# Mutating a nanobody against a DUF982 domain-containing protein

The target is a DUF982 domain-containing protein from Paracoccaceae.

Target sequence: MWSQPVVFVHEKRGLQSIKSSFEALQILDSWWTKVDGAAYKNAIIVCVSAMQGERTHEDARAAFISALIEGDIDLAPVEKS

Starting nanobody, numbered sequentially along the chain: EVQLVESGGGLVQAGGSLRLFCAASGFQISRTMIAWLRQAPGKRREWVALIRRRSSPFYADSVKDRFTISRDNAKNTVSLQMNSLKPEDTAIYFCARFGAFEFDLWGQGTQVTVSS

Predicted complex (target, then binder):
């Protein structure tokens, strides 16, 4: 569980908001297109390691943000309810 | 009952091959991500291979090009083909299912011993 969600914009799926390393892995598994990138590969490693207890989930959050930037996916501000 | 059961471990000479199996009960393996992890004596448990639902498998650098993970949805199993085995591959190998916040289901493990 991340302390803050990550919010980003997908061209076809619209606004997405996730708050866990598992949700990040599902995104990286399902519709990611730039699969040869260093940040993409690192995000998978850190998310798996966080779920194993070897890295913090906040490390995984930061790795996922880097993968979004590498993939040219627009980040959005965290929404307030 | 929901469970994972590993099999196929044993003793093998360096350079040899071994195939591990992970049989799932109580859920469909096609709808989940499954990892193989290993733990050598005195070391932390480390992941070695990930079978993903839609994308190609992903491997740790230490086993890349030597290990192949695959899935048989009809038999509800995941397998790990291990080639070019080295003494440093000696470990207890586990399969585990990804849960929402952690690995939430583990097998009992199967011992792989690679002699020099």
């Amino acid at each position: 569980m991340w302390s803050q969600p990550v919010v980003f914009v997908h061209e076809k799926r619209g606004l997405q908001s996730i708050k866990s390393s598992f949700e990040a892995l599902q995104i990286l598994d399902s519709w990611w297109t730039k699969v040869d990138g260093a940040a993409y590969k690192n995000a998978i490693i850190v998310c798996v390691s966080a779920m194993q207890g070897e890295r913090t989930h906040e490390d995984a959050r930061a790795a996922f943000i880097s993968a979004l930037i590498e993939g040219d996916i627009d980040l959005a501000p965290v929404e307030k309810s | 009952e929901v469970q994972l059961v590993e099999s196929g471990g044993g003793l093998v000479q360096a350079g040899g091959s071994l195939r591990l199996f992970c049989a799932a009960s109580g859920f469909q393996i096609s709808r989940t991500m499954i990892a193989w992890l290993r733990q050598a004596p005195g070391k932390r448990r480390e992941w070695v291979a990930l079978i993903r639902r839609r994308s190609s498998p992903f491997y740790a650098d230490s086993v890349k090009d030597r290990f192949t993970i695959s899935r048989d949805n009809a038999k509800n199993t995941v397998s790990l083909q291990m080639n070019s085995l080295k003494p440093e591959d000696t470990a207890i190998y586990f399969c585990a299912r990804f849960g929402a916040f952690e690995f939430d289901l583990w097998g009992q493990g199967t011992q792989v011993t690679v002699s020099s």

All structures and binding effects here are model predictions, and experiments might show something different.

## Variant 1: M33F

Met33, in the binder's CDR1, rests against Phe22, Leu25 and Asp29 on a target helix. With phenylalanine in its place, predicted affinity rises. The ring keeps those contacts and also reaches the target's Gln26, probably because a broader, stiffer side chain covers this partly hydrophobic surface better. This variant becomes the current lead.

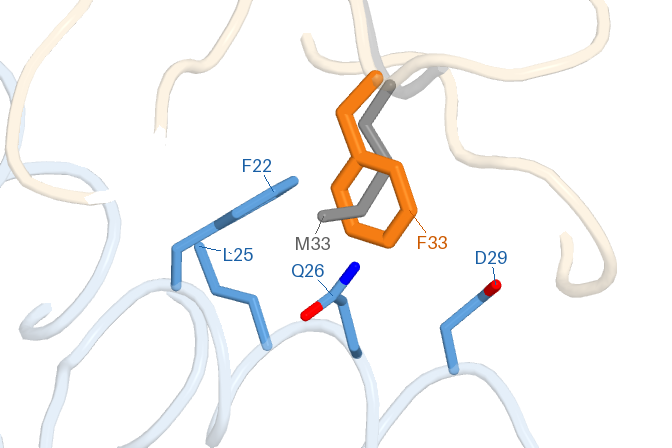
M33F beside target Phe22, Leu25, Gln26 and Asp29, with the old side chain gray, the new one orange and the target's residues blue. Dashes in these pictures mark polar contacts in a single prediction; only those that persist from model to model count as bonds in the text.

## Variant 2: F33I and R53E

The binder's Phe33 covers target Phe22, Leu25, Gln26 and Asp29, while Arg53 in CDR2 only grazes Asp29. Changing them to isoleucine and glutamate is predicted to be very damaging, and the model finds no reliable binding arrangement. Isoleucine may cover too little of the helix, and glutamate may repel Asp29, but the two effects cannot be separated. Both mutations are dropped.

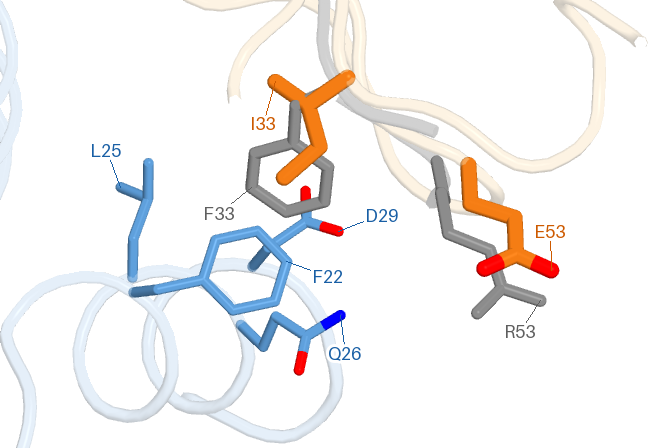
F33I and R53E with target Phe22, Leu25, Gln26 and Asp29.

## Variant 3: R54N

Arg54 in CDR2 hydrogen-bonds through its backbone to the target's Asp29 and leans on Ser30. With asparagine here, predicted affinity falls sharply, so arginine stays. The complex cannot be modelled with confidence. In this version of the loop, arginine's reach or its positive charge near Asp29 may be important.

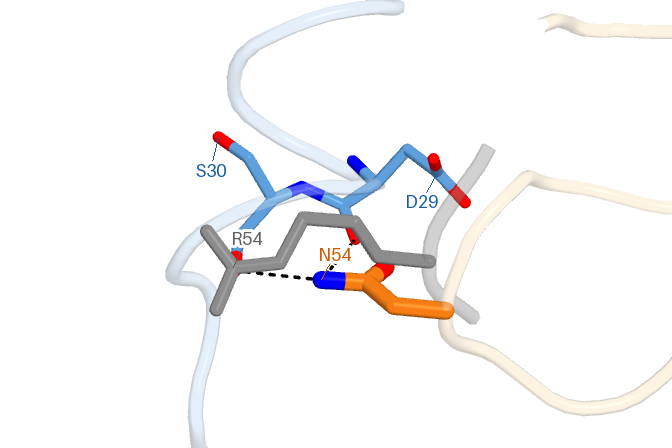
R54N with target Asp29 and Ser30.

## Variant 4: F103D

Phe103 in CDR3 lies against the target's Met51 and Gln52. The aspartate variant is far less likely to bind, by the model, and is set aside. No dependable placement emerges. The likely cost is trading a large nonpolar surface for a charge that is hard to accommodate beside methionine.

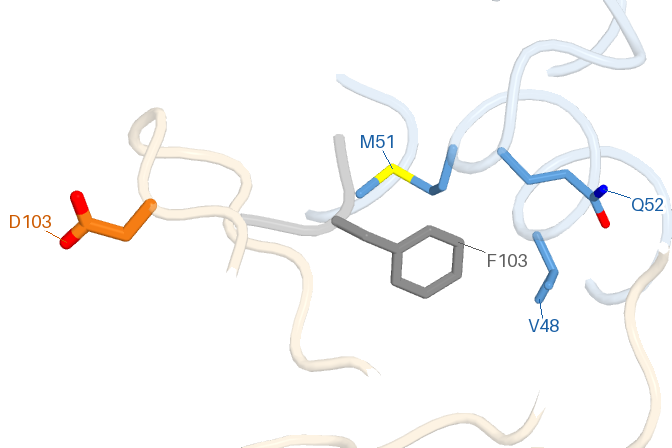
F103D, superimposed on the current lead's pose, with target Val48, Met51 and Gln52.

## Variant 5: F101D

Phe101, also in CDR3, touches the target's Met1 and Ser20, and its backbone hydrogen-bonds to His57. Aspartate here is predicted to be advantageous and joins the current lead. Asp101 keeps the His57 bond and adds one to the backbone of Met1, while the binder's Leu50 gains contact with target Val48. This site is probably more exposed than position 103, letting a carboxylate stay hydrated while it accepts a hydrogen bond.

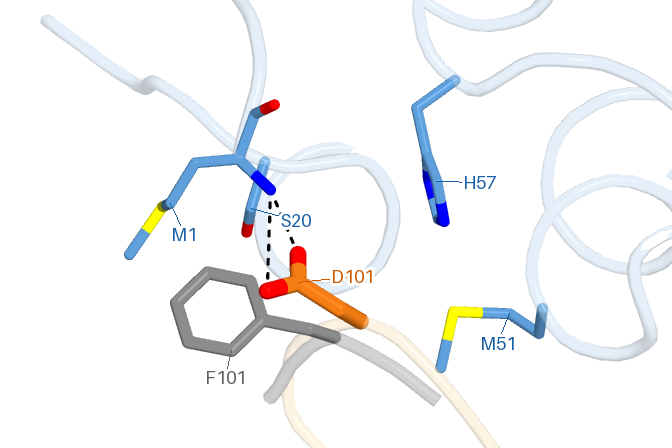
F101D with target Met1, Ser20, Met51 and His57.

## Variant 6: R54N

Asparagine again replaces the binder's Arg54, which still contacts target Asp29 and Ser30 now that Asp101 is present. The variant is expected to be a much weaker binder and is discarded. Once more there is no trustworthy complex, so the change in CDR3 apparently does not compensate for what CDR2 loses.

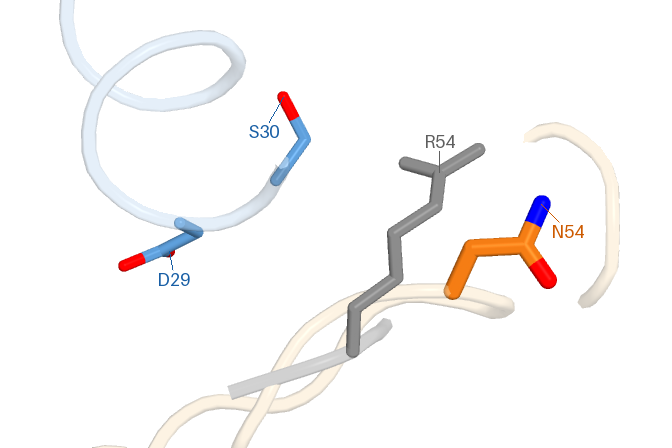
R54N near target Asp29 and Ser30.

## Variant 7: S56R and A100P

Ser56 in CDR2 has no lasting contact with the target, and Ala100 in CDR3 only brushes target Ser20, Phe22 and Met51. With arginine and proline in these positions, predicted affinity falls steeply, and the current lead stands.

Pro100 touches as lightly as alanine does, and the binder's Leu37 gains contact with target Gln52. Arg56 hydrogen-bonds to the backbone of target Asp29, but its neighbor Ser55 loses all its bonds to that residue. That may be a poor exchange, though the pair alone cannot show which mutation is responsible.

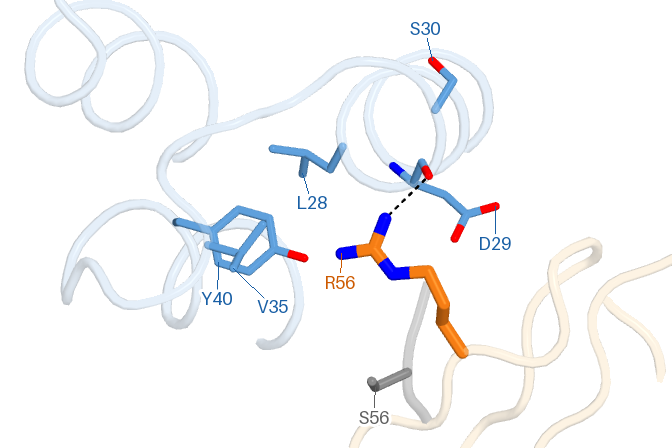
S56R with target Leu28, Asp29, Ser30, Val35 and Tyr40.

## Variant 8: S56R

The binder's Ser56, which has no regular partner on the target, now becomes arginine on its own. This too is predicted to be highly damaging and is not kept, so the loss does not require proline. Arg56 finds no stable contact, the Ser55 bonds survive, and binder Leu37 again meets target Gln52. These contacts do not explain the result, and they cast doubt on the Ser55 explanation for the previous variant.

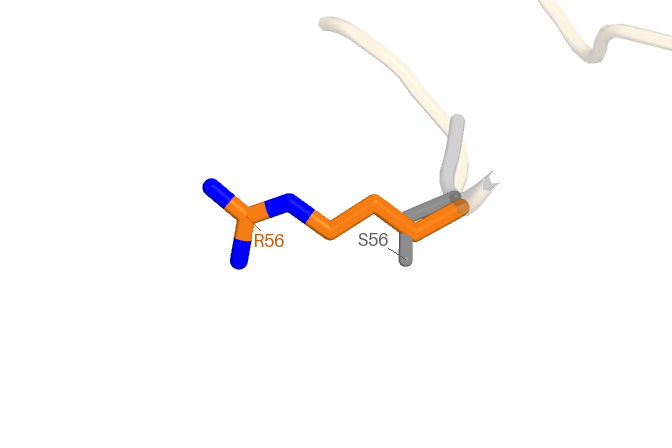
S56R, with no target residue close enough to be drawn.

## Variant 9: R53P and A100P

Prolines replace the binder's Arg53, whose backbone hydrogen-bonds to target Asp29 in the current lead, and Ala100, which skims target Ser20, Phe22 and Met51. The result is expected to be a stronger binder, and both mutations are carried forward.

Pro53 only grazes Asp29, Pro100 keeps the same faint contacts, and binder Leu50 loses target Val48, so the contacts offer no explanation. Proline restricts the backbone and may hold one or both loops nearer their bound shape.

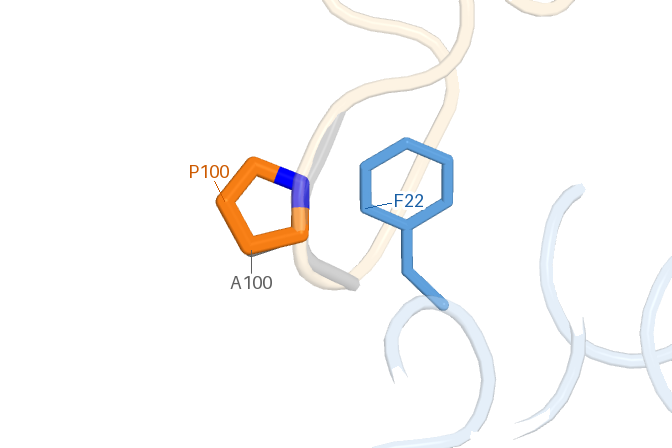
A100P with target Phe22.

## Variant 10: S56R and F98L

Arginine at the binder's unengaged Ser56 is now paired with leucine at Phe98, a CDR3 residue that sits against target Phe22, Leu25, Val48 and Met51. Predicted affinity rises, making this the current lead.

Leu98 retains only Phe22 and Met51. Arg56 hydrogen-bonds to the backbone of target Val35, despite lying near the positive charge of Lys41. The binder's Arg44 gains contact with target Glu54, and its Arg52 bonds to the backbone of target Leu28, while Asp101 loses its bonds to Met1 and His57. Given the earlier results with S56R, context probably matters: the smaller Leu98 or the inherited prolines may let the nanobody settle in a way that accommodates arginine.

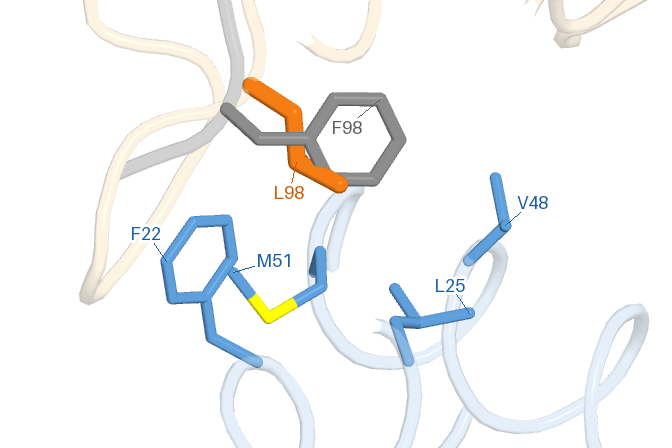
F98L with target Phe22, Leu25, Val48 and Met51.

## Variant 11: F33W

The binder's Phe33 still covers target Phe22, Leu25, Gln26 and Asp29. With tryptophan, the variant is expected to be a weaker binder, so phenylalanine remains. Trp33 touches the same residues and binder Pro100 closes on Phe22, but Arg52 loses its bond to target Leu28. The larger ring reaches no new partner and may nudge the surrounding interface out of position.

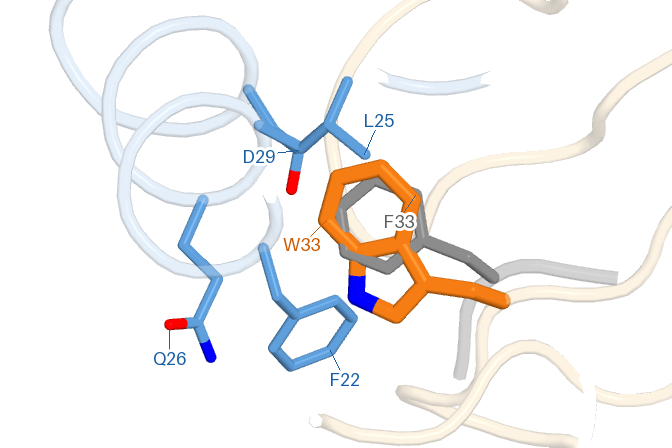
F33W with target Phe22, Leu25, Gln26 and Asp29.

## Variant 12: E102V

Glu102 in CDR3 makes only glancing contact with the target's Met51. Valine here is predicted to be damaging and is not adopted. It touches Met51 just as lightly, so the contacts leave the loss unexplained. A branched, nonpolar residue may simply suit this part of the loop less well.

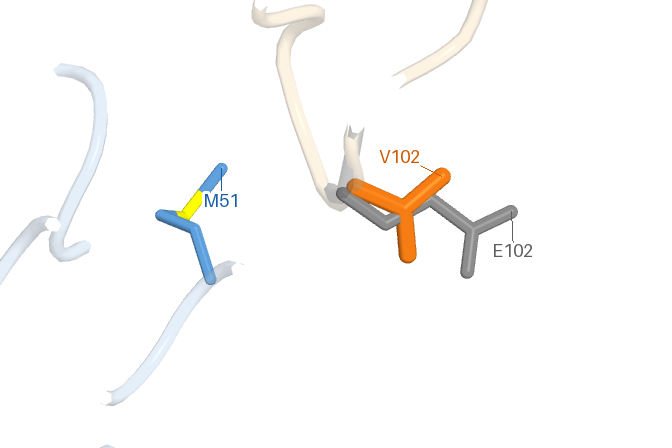
E102V with target Met51.

## Variant 13: R52Y

Arg52 in CDR2 lies against target Asp29 and hydrogen-bonds to Tyr40 and the backbone of Leu28. On mutation to tyrosine, predicted affinity falls a long way, and the current lead is unchanged.

Tyr52 contacts target Asp29 and Ile44 but makes neither hydrogen bond. Further off, binder Phe33 loses target Phe22, and binder Phe103 loses target Met51. This suggests that the rigid ring fits poorly and lifts other parts of the nanobody off the surface.

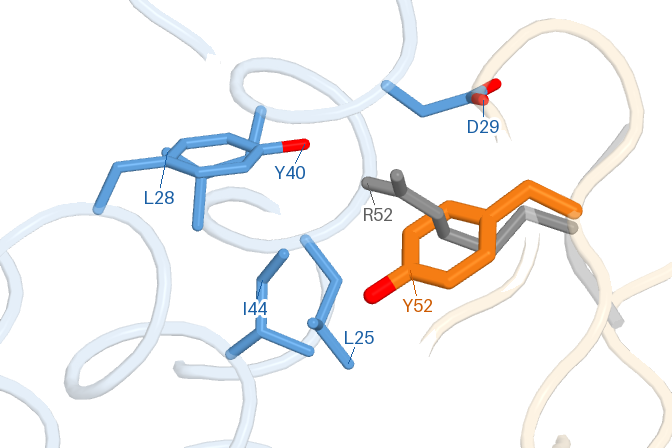
R52Y with target Leu25, Leu28, Asp29, Tyr40 and Ile44.

## Variant 14: R52L, R54N and S55G

These CDR2 mutations all surround the target's Asp29. Arg52 touches it while bonding to target Leu28 and Tyr40, Arg54 meets it with close contact and a backbone hydrogen bond, and Ser55 bonds to both its backbone and its side chain. The combination is predicted to be advantageous and becomes the current lead.

Leu52 rests on Asp29 and target Ile44. Asn54 keeps the old backbone bond and adds bonds to the backbone and side chain of Asp29, while Gly55 makes no persistent contact. The binder's Leu50, Pro53 and Pro100 settle against target Val48, Asp29 and Phe22, respectively, whereas its Arg44 and Phe103 lose Glu54 and Met51.

Asn54 appears to take over the role of Ser55. Glycine may supply the room or backbone freedom for this, which would explain why R54N fares so differently alone, and leucine may fit where tyrosine is too bulky. None of the three can be credited individually.

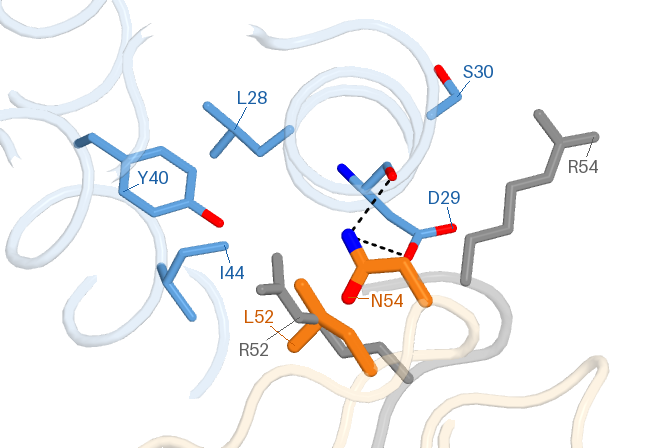
R52L and R54N with target Leu28, Asp29, Ser30, Tyr40 and Ile44.

## Variant 15: T32H and D104G

Neither Thr32 in CDR1 nor Asp104 in CDR3 consistently touches the target. Histidine and glycine there are predicted to be tolerated, with essentially no change, and the current lead is retained. The new residues also stay off the target, which probably explains the neutral result. The binder's Trp47 shifts a backbone hydrogen bond from target Gln52 to Glu54, and its Phe103 gains target Val48.

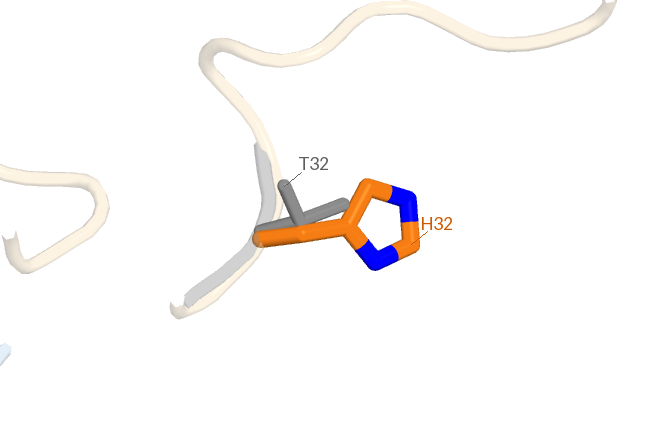
T32H, with no target residue near enough to be drawn.

## Variant 16: L98G and G99P

In CDR3, Leu98 sits against the target's Phe22 and Met51, which Gly99 only brushes. With glycine at 98 and proline at 99, the variant is much less likely to bind, by the model, and is rejected. No convincing complex emerges. Removing leucine probably leaves a hydrophobic gap, and proline may forbid a backbone shape that glycine allows; either could account for the loss.

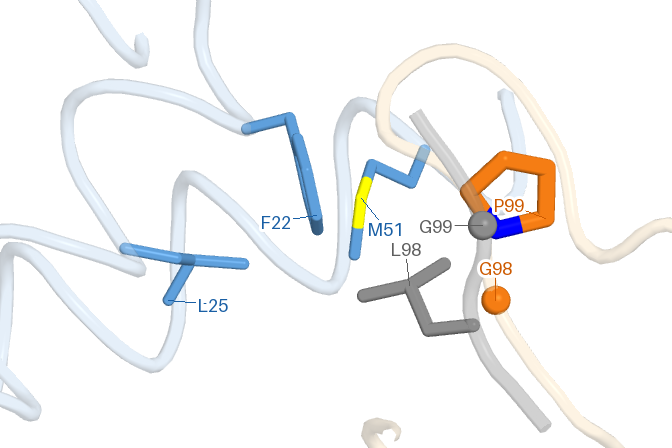
L98G and G99P with target Phe22, Leu25 and Met51.

## The final design and what the target wants

The best design is variant 14, which carries M33F, R52L, R53P, R54N, S55G, S56R, F98L, A100P and F101D. It is expected to be a much stronger binder than the starting nanobody, and its interface is modelled with confidence.

Final sequence: EVQLVESGGGLVQAGGSLRLFCAASGFQISRTFIAWLRQAPGKRREWVALILPNGRPFYADSVKDRFTISRDNAKNTVSLQMNSLKPEDTAIYFCARLGPDEFDLWGQGTQVTVSS

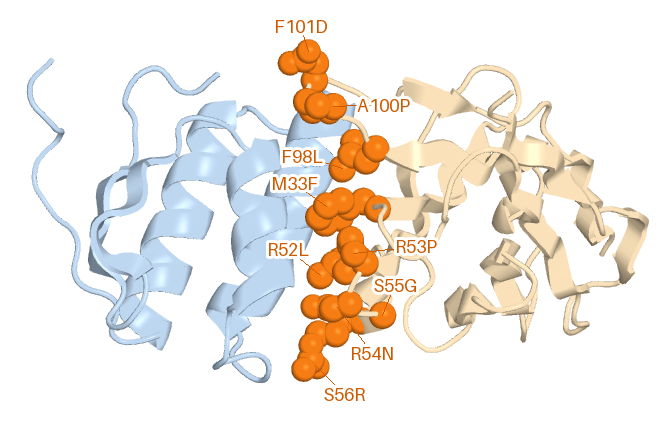
The whole final complex, with the target pale blue, the binder pale orange and the side chains that differ from the start as orange spheres.

The predictions favor well-sized nonpolar side chains over the target's helices. At binder position 33, facing target Phe22, Leu25, Gln26 and Asp29, phenylalanine does better than methionine or tryptophan. Binder Leu98 covers target Phe22 and Met51, with Pro100 also on Phe22, while Leu50 meets target Val48 and Phe58 spans target Tyr40, Lys41 and Ile44. The framework contributes too: Trp47 lies across target Ile45, Val48 and Gln52 and bonds to Ser49, and Leu37 and the Arg45 backbone engage Gln52. These framework residues, like Leu50 and Phe58, are never mutated, so their importance is inferred from contacts alone.

The polar focus is the target's Asp29. Here the predictions favor a CDR2 that fits closely and supplies neutral hydrogen bonds, with no salt bridge required. Leu52, Pro53, Asn54 and Gly55 are best treated as a set, with Arg56 resting on target Val35 alongside. At binder position 101, aspartate is preferred to phenylalanine, although its hydrogen bonds do not persist in the final design.

The predictions argue against tyrosine at binder position 52, valine at 102 and aspartate at 103, and against the pairs F33I with R53E and L98G with G99P. They also disfavor R54N or S56R alone in the original CDR2. Yet both belong to the final design, so a mutation predicted to be damaging in one setting can be worth revisiting once its neighbors change.